# Mutating a nanobody against a Gracilibacillus thioredoxin

The target is thiol reductase thioredoxin from Gracilibacillus: MKLMLLKTKACPKCEVVYRFLSQMDVPFQVIDLVDQQEMAESYKVMSVPTTILLDNLNRELNRCIGVNPMELEEMVHIMKKGEESHV

The starting nanobody, numbered sequentially rather than by an antibody scheme: QVQLQESGGGLVQAGGSLRLSCAASGRIFRVYLMGWYRQAPGKERELVATITDLGTIDYADSVRGRFTIARDNAKNTVYLQMNSLNPEDTAVYYCNAIAQLPGSRMLSEYWGQGTQVTVSS

Backbone model:
Amino acid sequence: MKLMLLKTKACPKCEVVYRFLSQMDVPFQVIDLVDQQEMAESYKVMSVPTTILLDNLNRELNRCIGVNPMELEEMVHIMKKGEESHV
Amino acid sequence: QVQLQESGGGLVQAGGSLRLSCAASGRIFRVYLMGWYRQAPGKERELVATITDLGTIDYADSVRGRFTIARDNAKNTVYLQMNSLNPEDTAVYYCNAIAQLPGSRMLSEYWGQGTQVTVSS
């Protein structure tokens, strides 16, 4: 599974989500939509921050728009559960 | 519980200035984001400015260059200096914060009651 944070620079809410995810002990990718505009189109991202959880086949399992700690924690929980199952 | 208290609103002539303040109080571990939104009669609430505890700032285009946001992290207080005011700035201004309570990983959003700013021509 992959966790992606789609953001831009100079985005206070993006900073809050980045810091929240960083303390959760899971890997996540940071996608700057200025650098990778195609990602916004591919995943139909209309606003930043947006956090997307993908499976191993790159299918979207879940997304969180904006700052929503309960949704972000659920994504982290799903990701940690998936990591533990291969052990 | 976190409470937000705005002050500094009022009536001012066009071209004038006002300074809004908002203090967050209660049991707080950290206030990550503070900011100002405004709502004029018959319009949707809109972002004015936000600032993180690390100093990352965003302004609405309509206020950029005229308004300045700042915060005092020790006091959990955000300020909005509003210069070159015009009648289109007339609105209720709301303080907003995203904060974490002691002993919790949860972030919650809080709103003030609003303060009226009226700019006369």

All structures and effects on binding described here are computed predictions, and none has been measured.

## Mutant 1: V31I

Q: What happens when V31I adds a carbon to a side chain in the nanobody's CDR1?

A: Predicted affinity stays about the same. Neither valine nor isoleucine makes a lasting contact with the target here, so the extra carbon seems to have nothing to act on. The starting design remains the current lead.

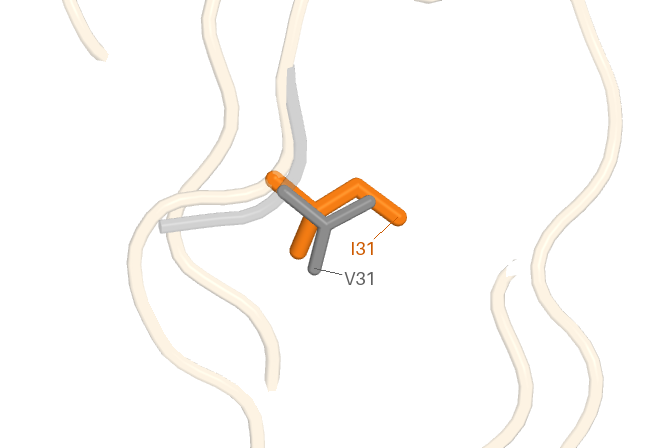
V31I, with the old side chain gray and the new one orange; target residues, blue in the close-ups, are too distant to appear here. These views use one predicted model apiece and draw its polar contacts as dashes; the description keeps to bonds found in a majority of the models.

## Mutant 2: L33H

Q: How does the nanobody fare with L33H, which puts a polar ring into CDR1?

A: The mutant is far inferior by the score. L33 rests against the target's P12 and V16, two nonpolar helix residues, whereas the histidine version cannot be placed reliably on the target. A polar ring is probably a poor partner for this hydrophobic patch. Leucine stays.

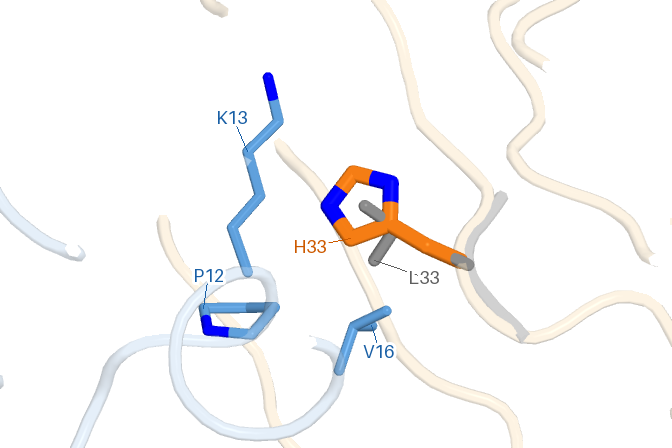
L33H beside target residues P12, K13 and V16.

## Mutant 3: I57V

Q: What comes of shortening a CDR2 side chain with I57V?

A: The score hardly separates this mutant from the current lead. Isoleucine only grazes the target's A10 and P12, and valine does likewise, so the missing carbon appears to contribute little. The mutation is not carried forward.

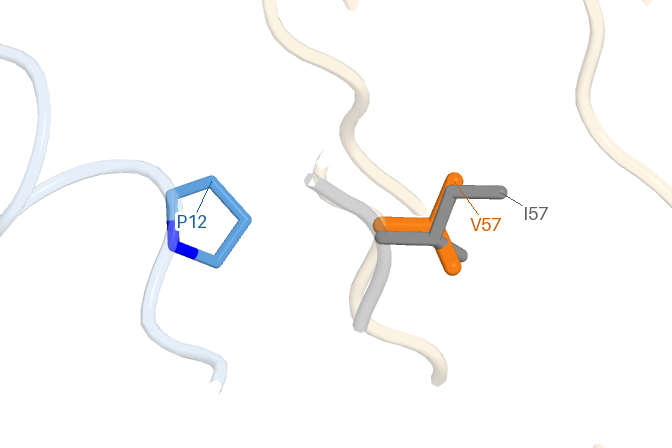
I57V near target residue P12.

## Mutant 4: T56I

Q: T56I replaces a small polar CDR2 residue with a larger hydrophobic one. What is the result?

A: Predicted affinity falls. T56 lies against the target's A10 and P12 and forms a hydrogen bond to its E15. Isoleucine has no hydroxyl to offer that carboxylate, which may explain the loss, although the mutant's placement is too uncertain to show its contacts. The current lead keeps T56.

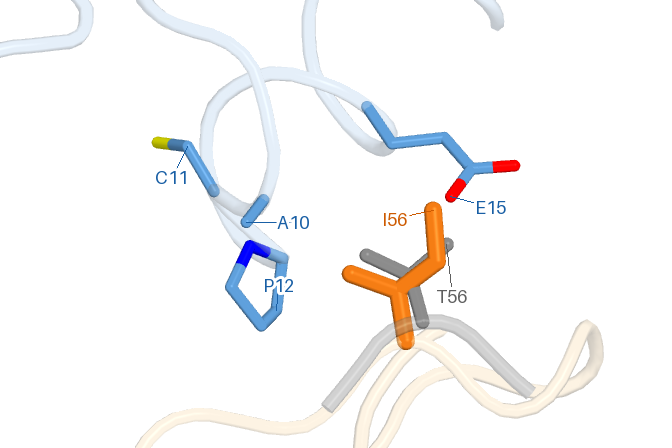
T56I with target residues A10, C11, P12 and E15.

## Mutant 5: D58S

Q: What does D58S, which removes a negative charge from CDR2, do to the design?

A: It leaves predicted affinity essentially unchanged. Aspartate and serine both touch the target's P12. Proline has no charge to pair with, which fits a contact that a small neutral residue can make equally well. D58 is retained.

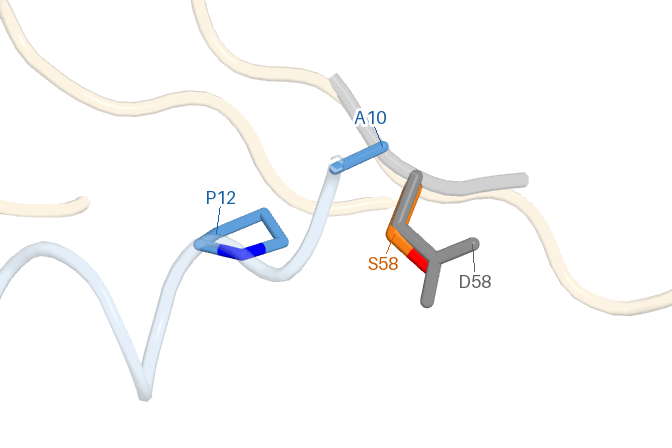
D58S next to target residues A10 and P12.

## Mutant 6: L54H

Q: How does L54H, a histidine for a leucine in CDR2, compare with the current lead?

A: The two are about level by the score. L54 leans on the target's E15 and R19, while histidine keeps only the R19 contact. These charged neighbours may accept a polar ring more readily than the nonpolar ones around the nanobody's L33 do. The current lead is unchanged.

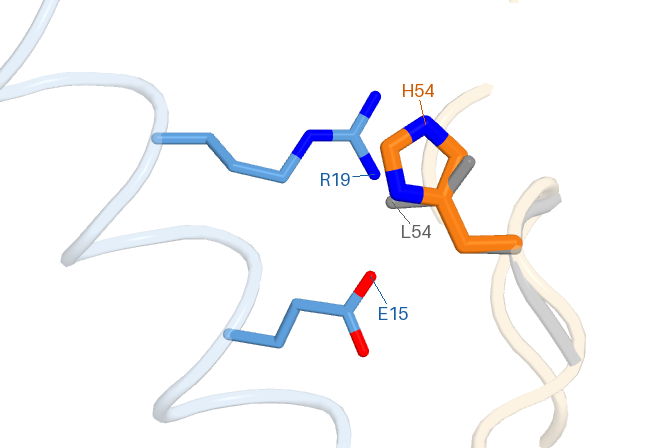
L54H alongside target residues E15 and R19.

## Mutant 7: D53W

Q: What follows when D53W exchanges a CDR2 aspartate for a large aromatic residue?

A: Predicted affinity falls sharply. D53 forms a salt bridge with the target's R19, despite sitting near the like charge of the target's E15. With tryptophan, no dependable binding arrangement emerges. The lost charge pair, the added bulk or both could be responsible, and this mutant alone cannot separate them. D53 stays.

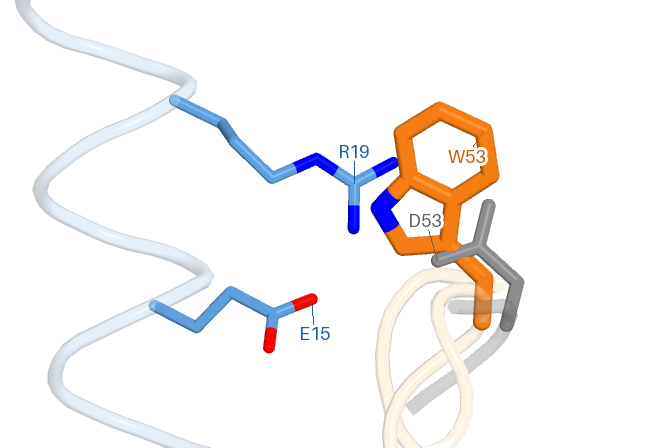
D53W laid onto the earlier design's pose, with target residues E15 and R19.

## Mutant 8: R105L

Q: R105L trades a charged CDR3 residue for a hydrophobic one. How does it do?

A: This mutant is superior by the score. Arginine and leucine both contact the target's M24, so the partner is the same and the chemistry differs. Methionine's nonpolar side chain offers nothing to offset a positive charge and probably favors an uncharged neighbour. The R105L mutant becomes the current lead.

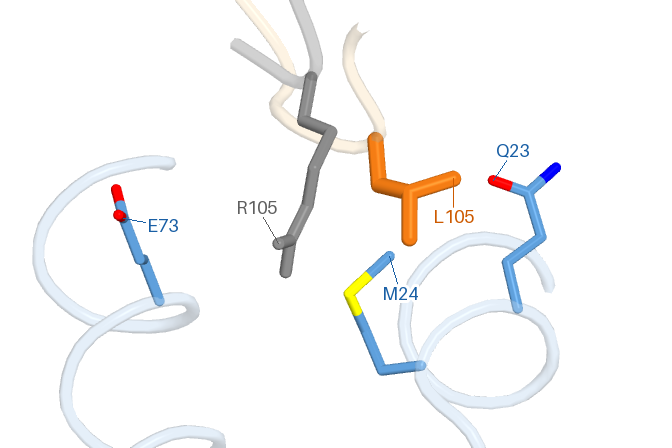
R105L with target residues Q23, M24 and E73.

## Mutant 9: Y32I

Q: With L105 in place, what is the effect of Y32I in CDR1?

A: Predicted affinity rises. In the current lead, Y32 touches the target's V16 and R19 and forms a hydrogen bond to its Q23. Isoleucine retains only the V16 contact, so the contacts alone do not explain the gain. One possibility is that a compact aliphatic side chain fits beside valine more comfortably than a large ring does. Y32I joins R105L in the current lead.

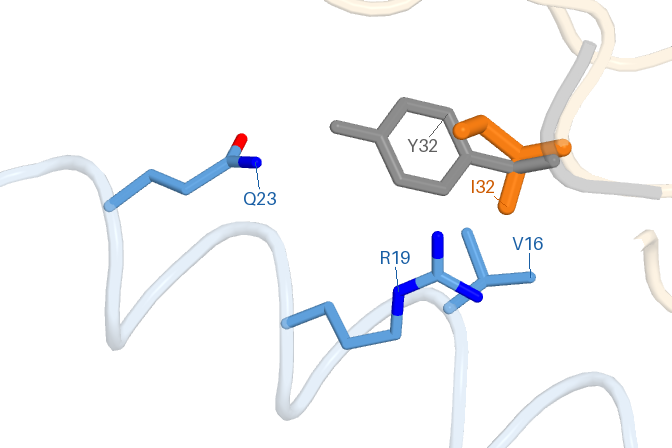
Y32I beside target residues V16, R19 and Q23.

## Mutant 10: D53G

Q: What happens when D53G removes this CDR2 side chain altogether?

A: By the score, the mutant is far inferior to the current lead. Glycine cannot form aspartate's salt bridge to the target's R19, and the nanobody's position becomes uncertain. Glycine may also loosen the loop, but since the smallest and largest replacements both fare badly, the missing carboxylate is the simplest shared explanation. The mutation is dropped.

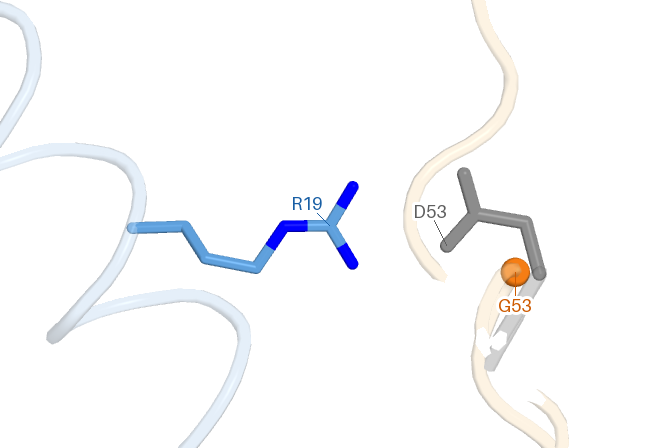
D53G laid onto the earlier design's pose, with target residue R19.

## Mutant 11: T50F

Q: How does the design respond to T50F, which brings an aromatic ring into CDR2?

A: There is a large fall in predicted affinity. T50 touches only the target's P12, whereas phenylalanine reaches A10, C11, P12 and E15, and the nanobody shifts on the target. In the new arrangement, the nanobody's L47 meets the target's A10 and P12, and its D58 forms a hydrogen bond to the A10 backbone.

Meanwhile, the nanobody's Y37 loses its hydrogen bond to the target's K13, and its T52 loses both the P12 contact and the hydrogen bond to E15. The ring seems too bulky for the original fit, and the new contacts apparently do not repay those displaced. The current lead is unchanged.

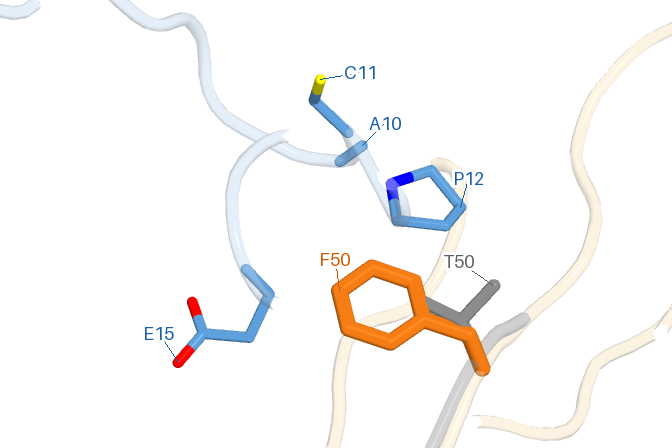
T50F with the old binder laid onto the new pose, showing target residues A10, C11, P12 and E15.

## Mutant 12: L105S

Q: What does L105S, a small polar residue in place of the CDR3 leucine, do?

A: It makes the design inferior by the score. Leucine sits against the target's M24, but serine only brushes M24 and F20. The nanobody's neighbouring M106 also loses its contact with F20. Serine is probably too short to fill this part of the interface, and L105 is kept.

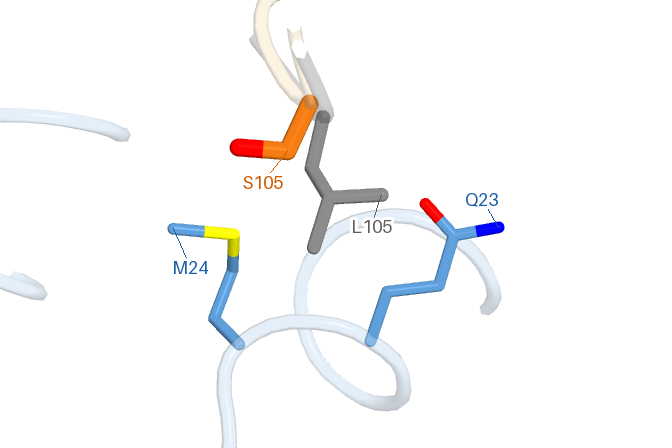
L105S near target residues Q23 and M24.

## Mutant 13: T50I

Q: T50I puts a branched aliphatic side chain into CDR2. How does it compare?

A: Predicted affinity rises above that of the current lead. Isoleucine keeps threonine's contact with the target's P12 and adds one with K13, although the nanobody's L33 gives up its own P12 contact. Isoleucine branches at the same carbon as threonine, and it likely adds nonpolar surface without the disruptive bulk of phenylalanine. The current lead now carries Y32I, T50I and R105L.

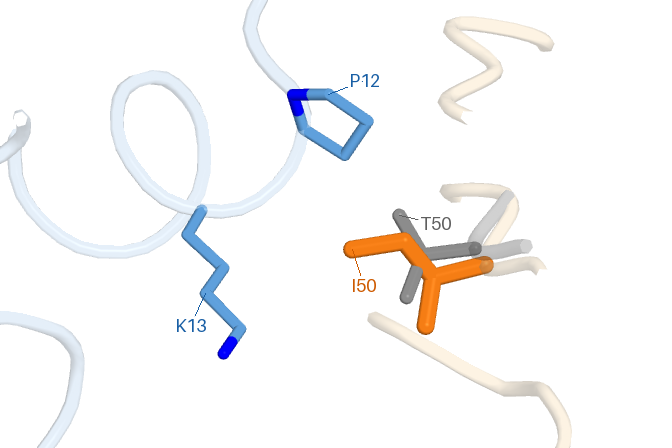
T50I beside target residues P12 and K13.

## Mutant 14: L54R

Q: What is the outcome when L54R introduces a positive charge into CDR2?

A: The mutant is inferior by the score. Like leucine, arginine lies against the target's E15 and R19, but it brings its charge close to that of R19. Repulsion there probably outweighs any attraction to E15. This also fits the tolerance of histidine, which is mostly uncharged at neutral pH. L54 remains.

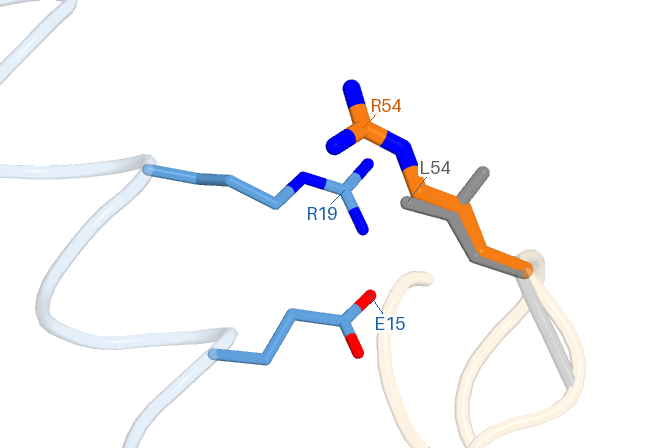
L54R with target residues E15 and R19.

## Mutant 15: I57T

Q: What comes of making a CDR2 side chain smaller and more polar with I57T?

A: Predicted affinity holds about steady. Threonine, like isoleucine, makes only glancing contact with the target's A10 and P12. Together with the valine result, this suggests that the interface depends little on this side chain. The current lead keeps I57.

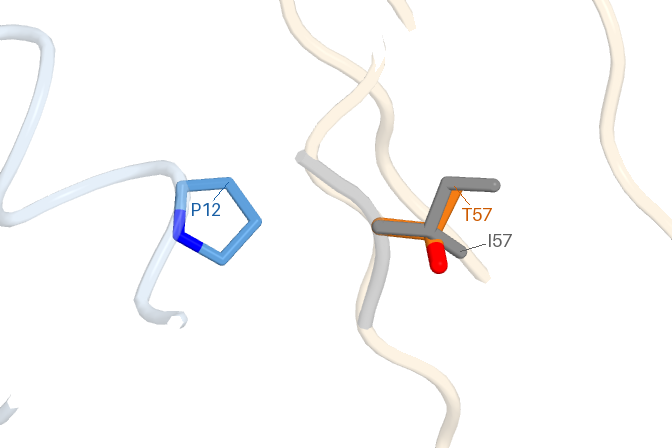
I57T near target residue P12.

## Mutant 16: L105Q

Q: How does L105Q, which places a neutral amide in CDR3, fare?

A: It roughly ties with the current lead by the score. Glutamine preserves leucine's contact with the target's M24. Since glutamine is polar, strict hydrophobicity does not seem necessary here. Sufficient length without a positive charge better accounts for the results with arginine, serine, leucine and glutamine. The mutation is not adopted.

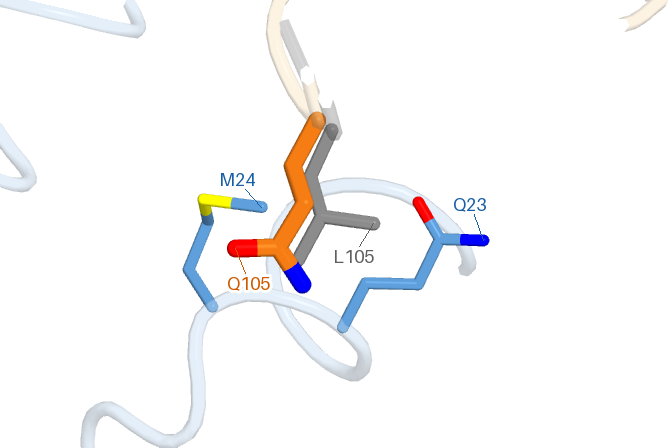
L105Q next to target residues Q23 and M24.

## Mutant 17: T52V

Q: T52V swaps a hydroxyl for a methyl group in CDR2. What follows?

A: Predicted affinity falls steeply. T52 touches the target's P12 and E15 and forms a hydrogen bond to E15. Valine keeps only the P12 contact, and the nanobody's L33 regains its own contact with that proline. Because valine and threonine are nearly the same shape, the lost hydrogen bond is the likely cause. T52 stays.

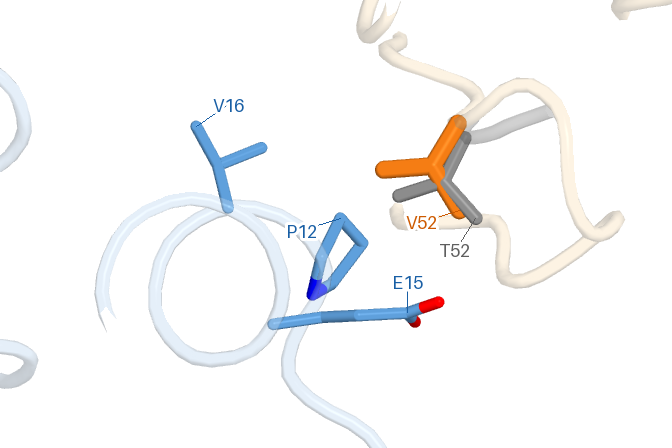
T52V with target residues P12, E15 and V16.

## Mutant 18: L105M

Q: What happens when L105M gives CDR3 a longer, unbranched side chain?

A: Predicted affinity shows no clear change. Methionine keeps leucine's contact with the target's M24 and also reaches Q23, with no evident benefit. This again suggests that several uncharged side chains can serve if they reach M24. The current lead keeps L105.

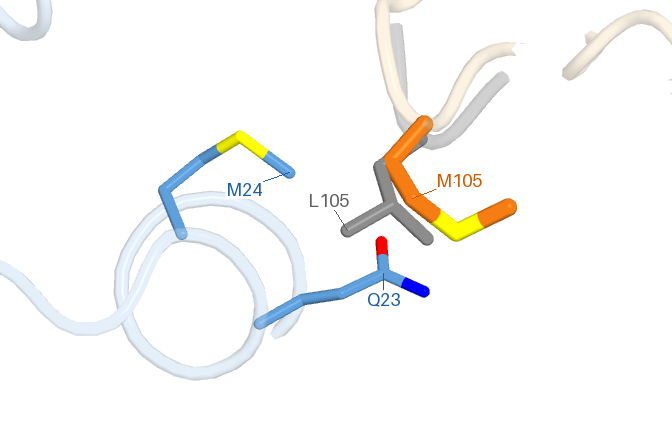
L105M beside target residues Q23 and M24.

## The design with Y32I, T50I and R105L

The best design overall is mutant 13, which combines these three mutations. It is far superior to the starting nanobody by the score, and its interface is predicted with moderate confidence.

Its sequence: QVQLQESGGGLVQAGGSLRLSCAASGRIFRVILMGWYRQAPGKERELVAIITDLGTIDYADSVRGRFTIARDNAKNTVYLQMNSLNPEDTAVYYCNAIAQLPGSLMLSEYWGQGTQVTVSS

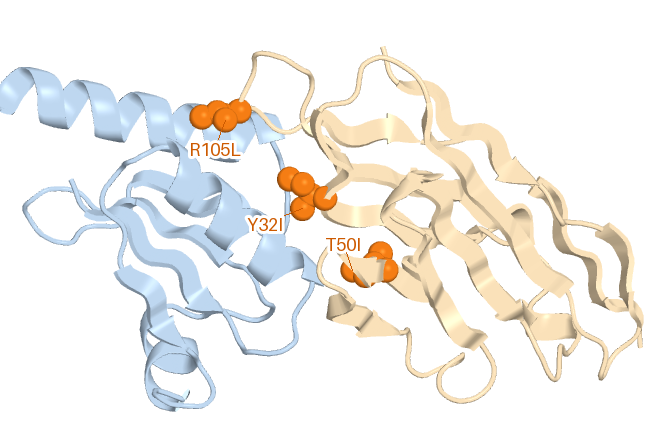
The whole final complex, with the target pale blue, the nanobody pale orange and the changed side chains I32, I50 and L105 as orange spheres.

## What this target wants from a binder

The predictions favor specific polar partners for the target's E15 and R19. The nanobody's T52 and T56 form hydrogen bonds to E15, and its D53 forms a salt bridge with R19. Every replacement tried at these positions lowers predicted affinity, which argues for keeping both hydroxyls and the carboxylate. Nearby, nanobody position 54 accepts leucine or histidine, while arginine is disfavored.

Around the target's P12, K13 and V16, the predictions favor medium-sized aliphatic side chains, supplied by the nanobody's I32, L33 and I50. The ring-bearing alternatives all do less well: tyrosine at 32 and, by a wide margin, histidine at 33 and phenylalanine at 50. Touching more target residues is no guarantee of higher predicted affinity.

At the target's M24, the preference appears to be for an uncharged side chain with enough reach. Leucine, glutamine and methionine serve about equally at nanobody position 105, whereas arginine and serine are best avoided. In the final model, the nanobody's I98, M106 and L107 extend the nonpolar contact across the target's V67, F20 and P69, while its Y37 and Q100 form hydrogen bonds to the target's K13 and Q23, respectively. No mutant tests those five positions directly.

The mutations tried at nanobody positions 31, 57 and 58 make little difference. Above all, the predictions favor preserving the polar contacts to the target's E15 and R19 while fitting moderately sized, uncharged side chains against its P12, V16 and M24.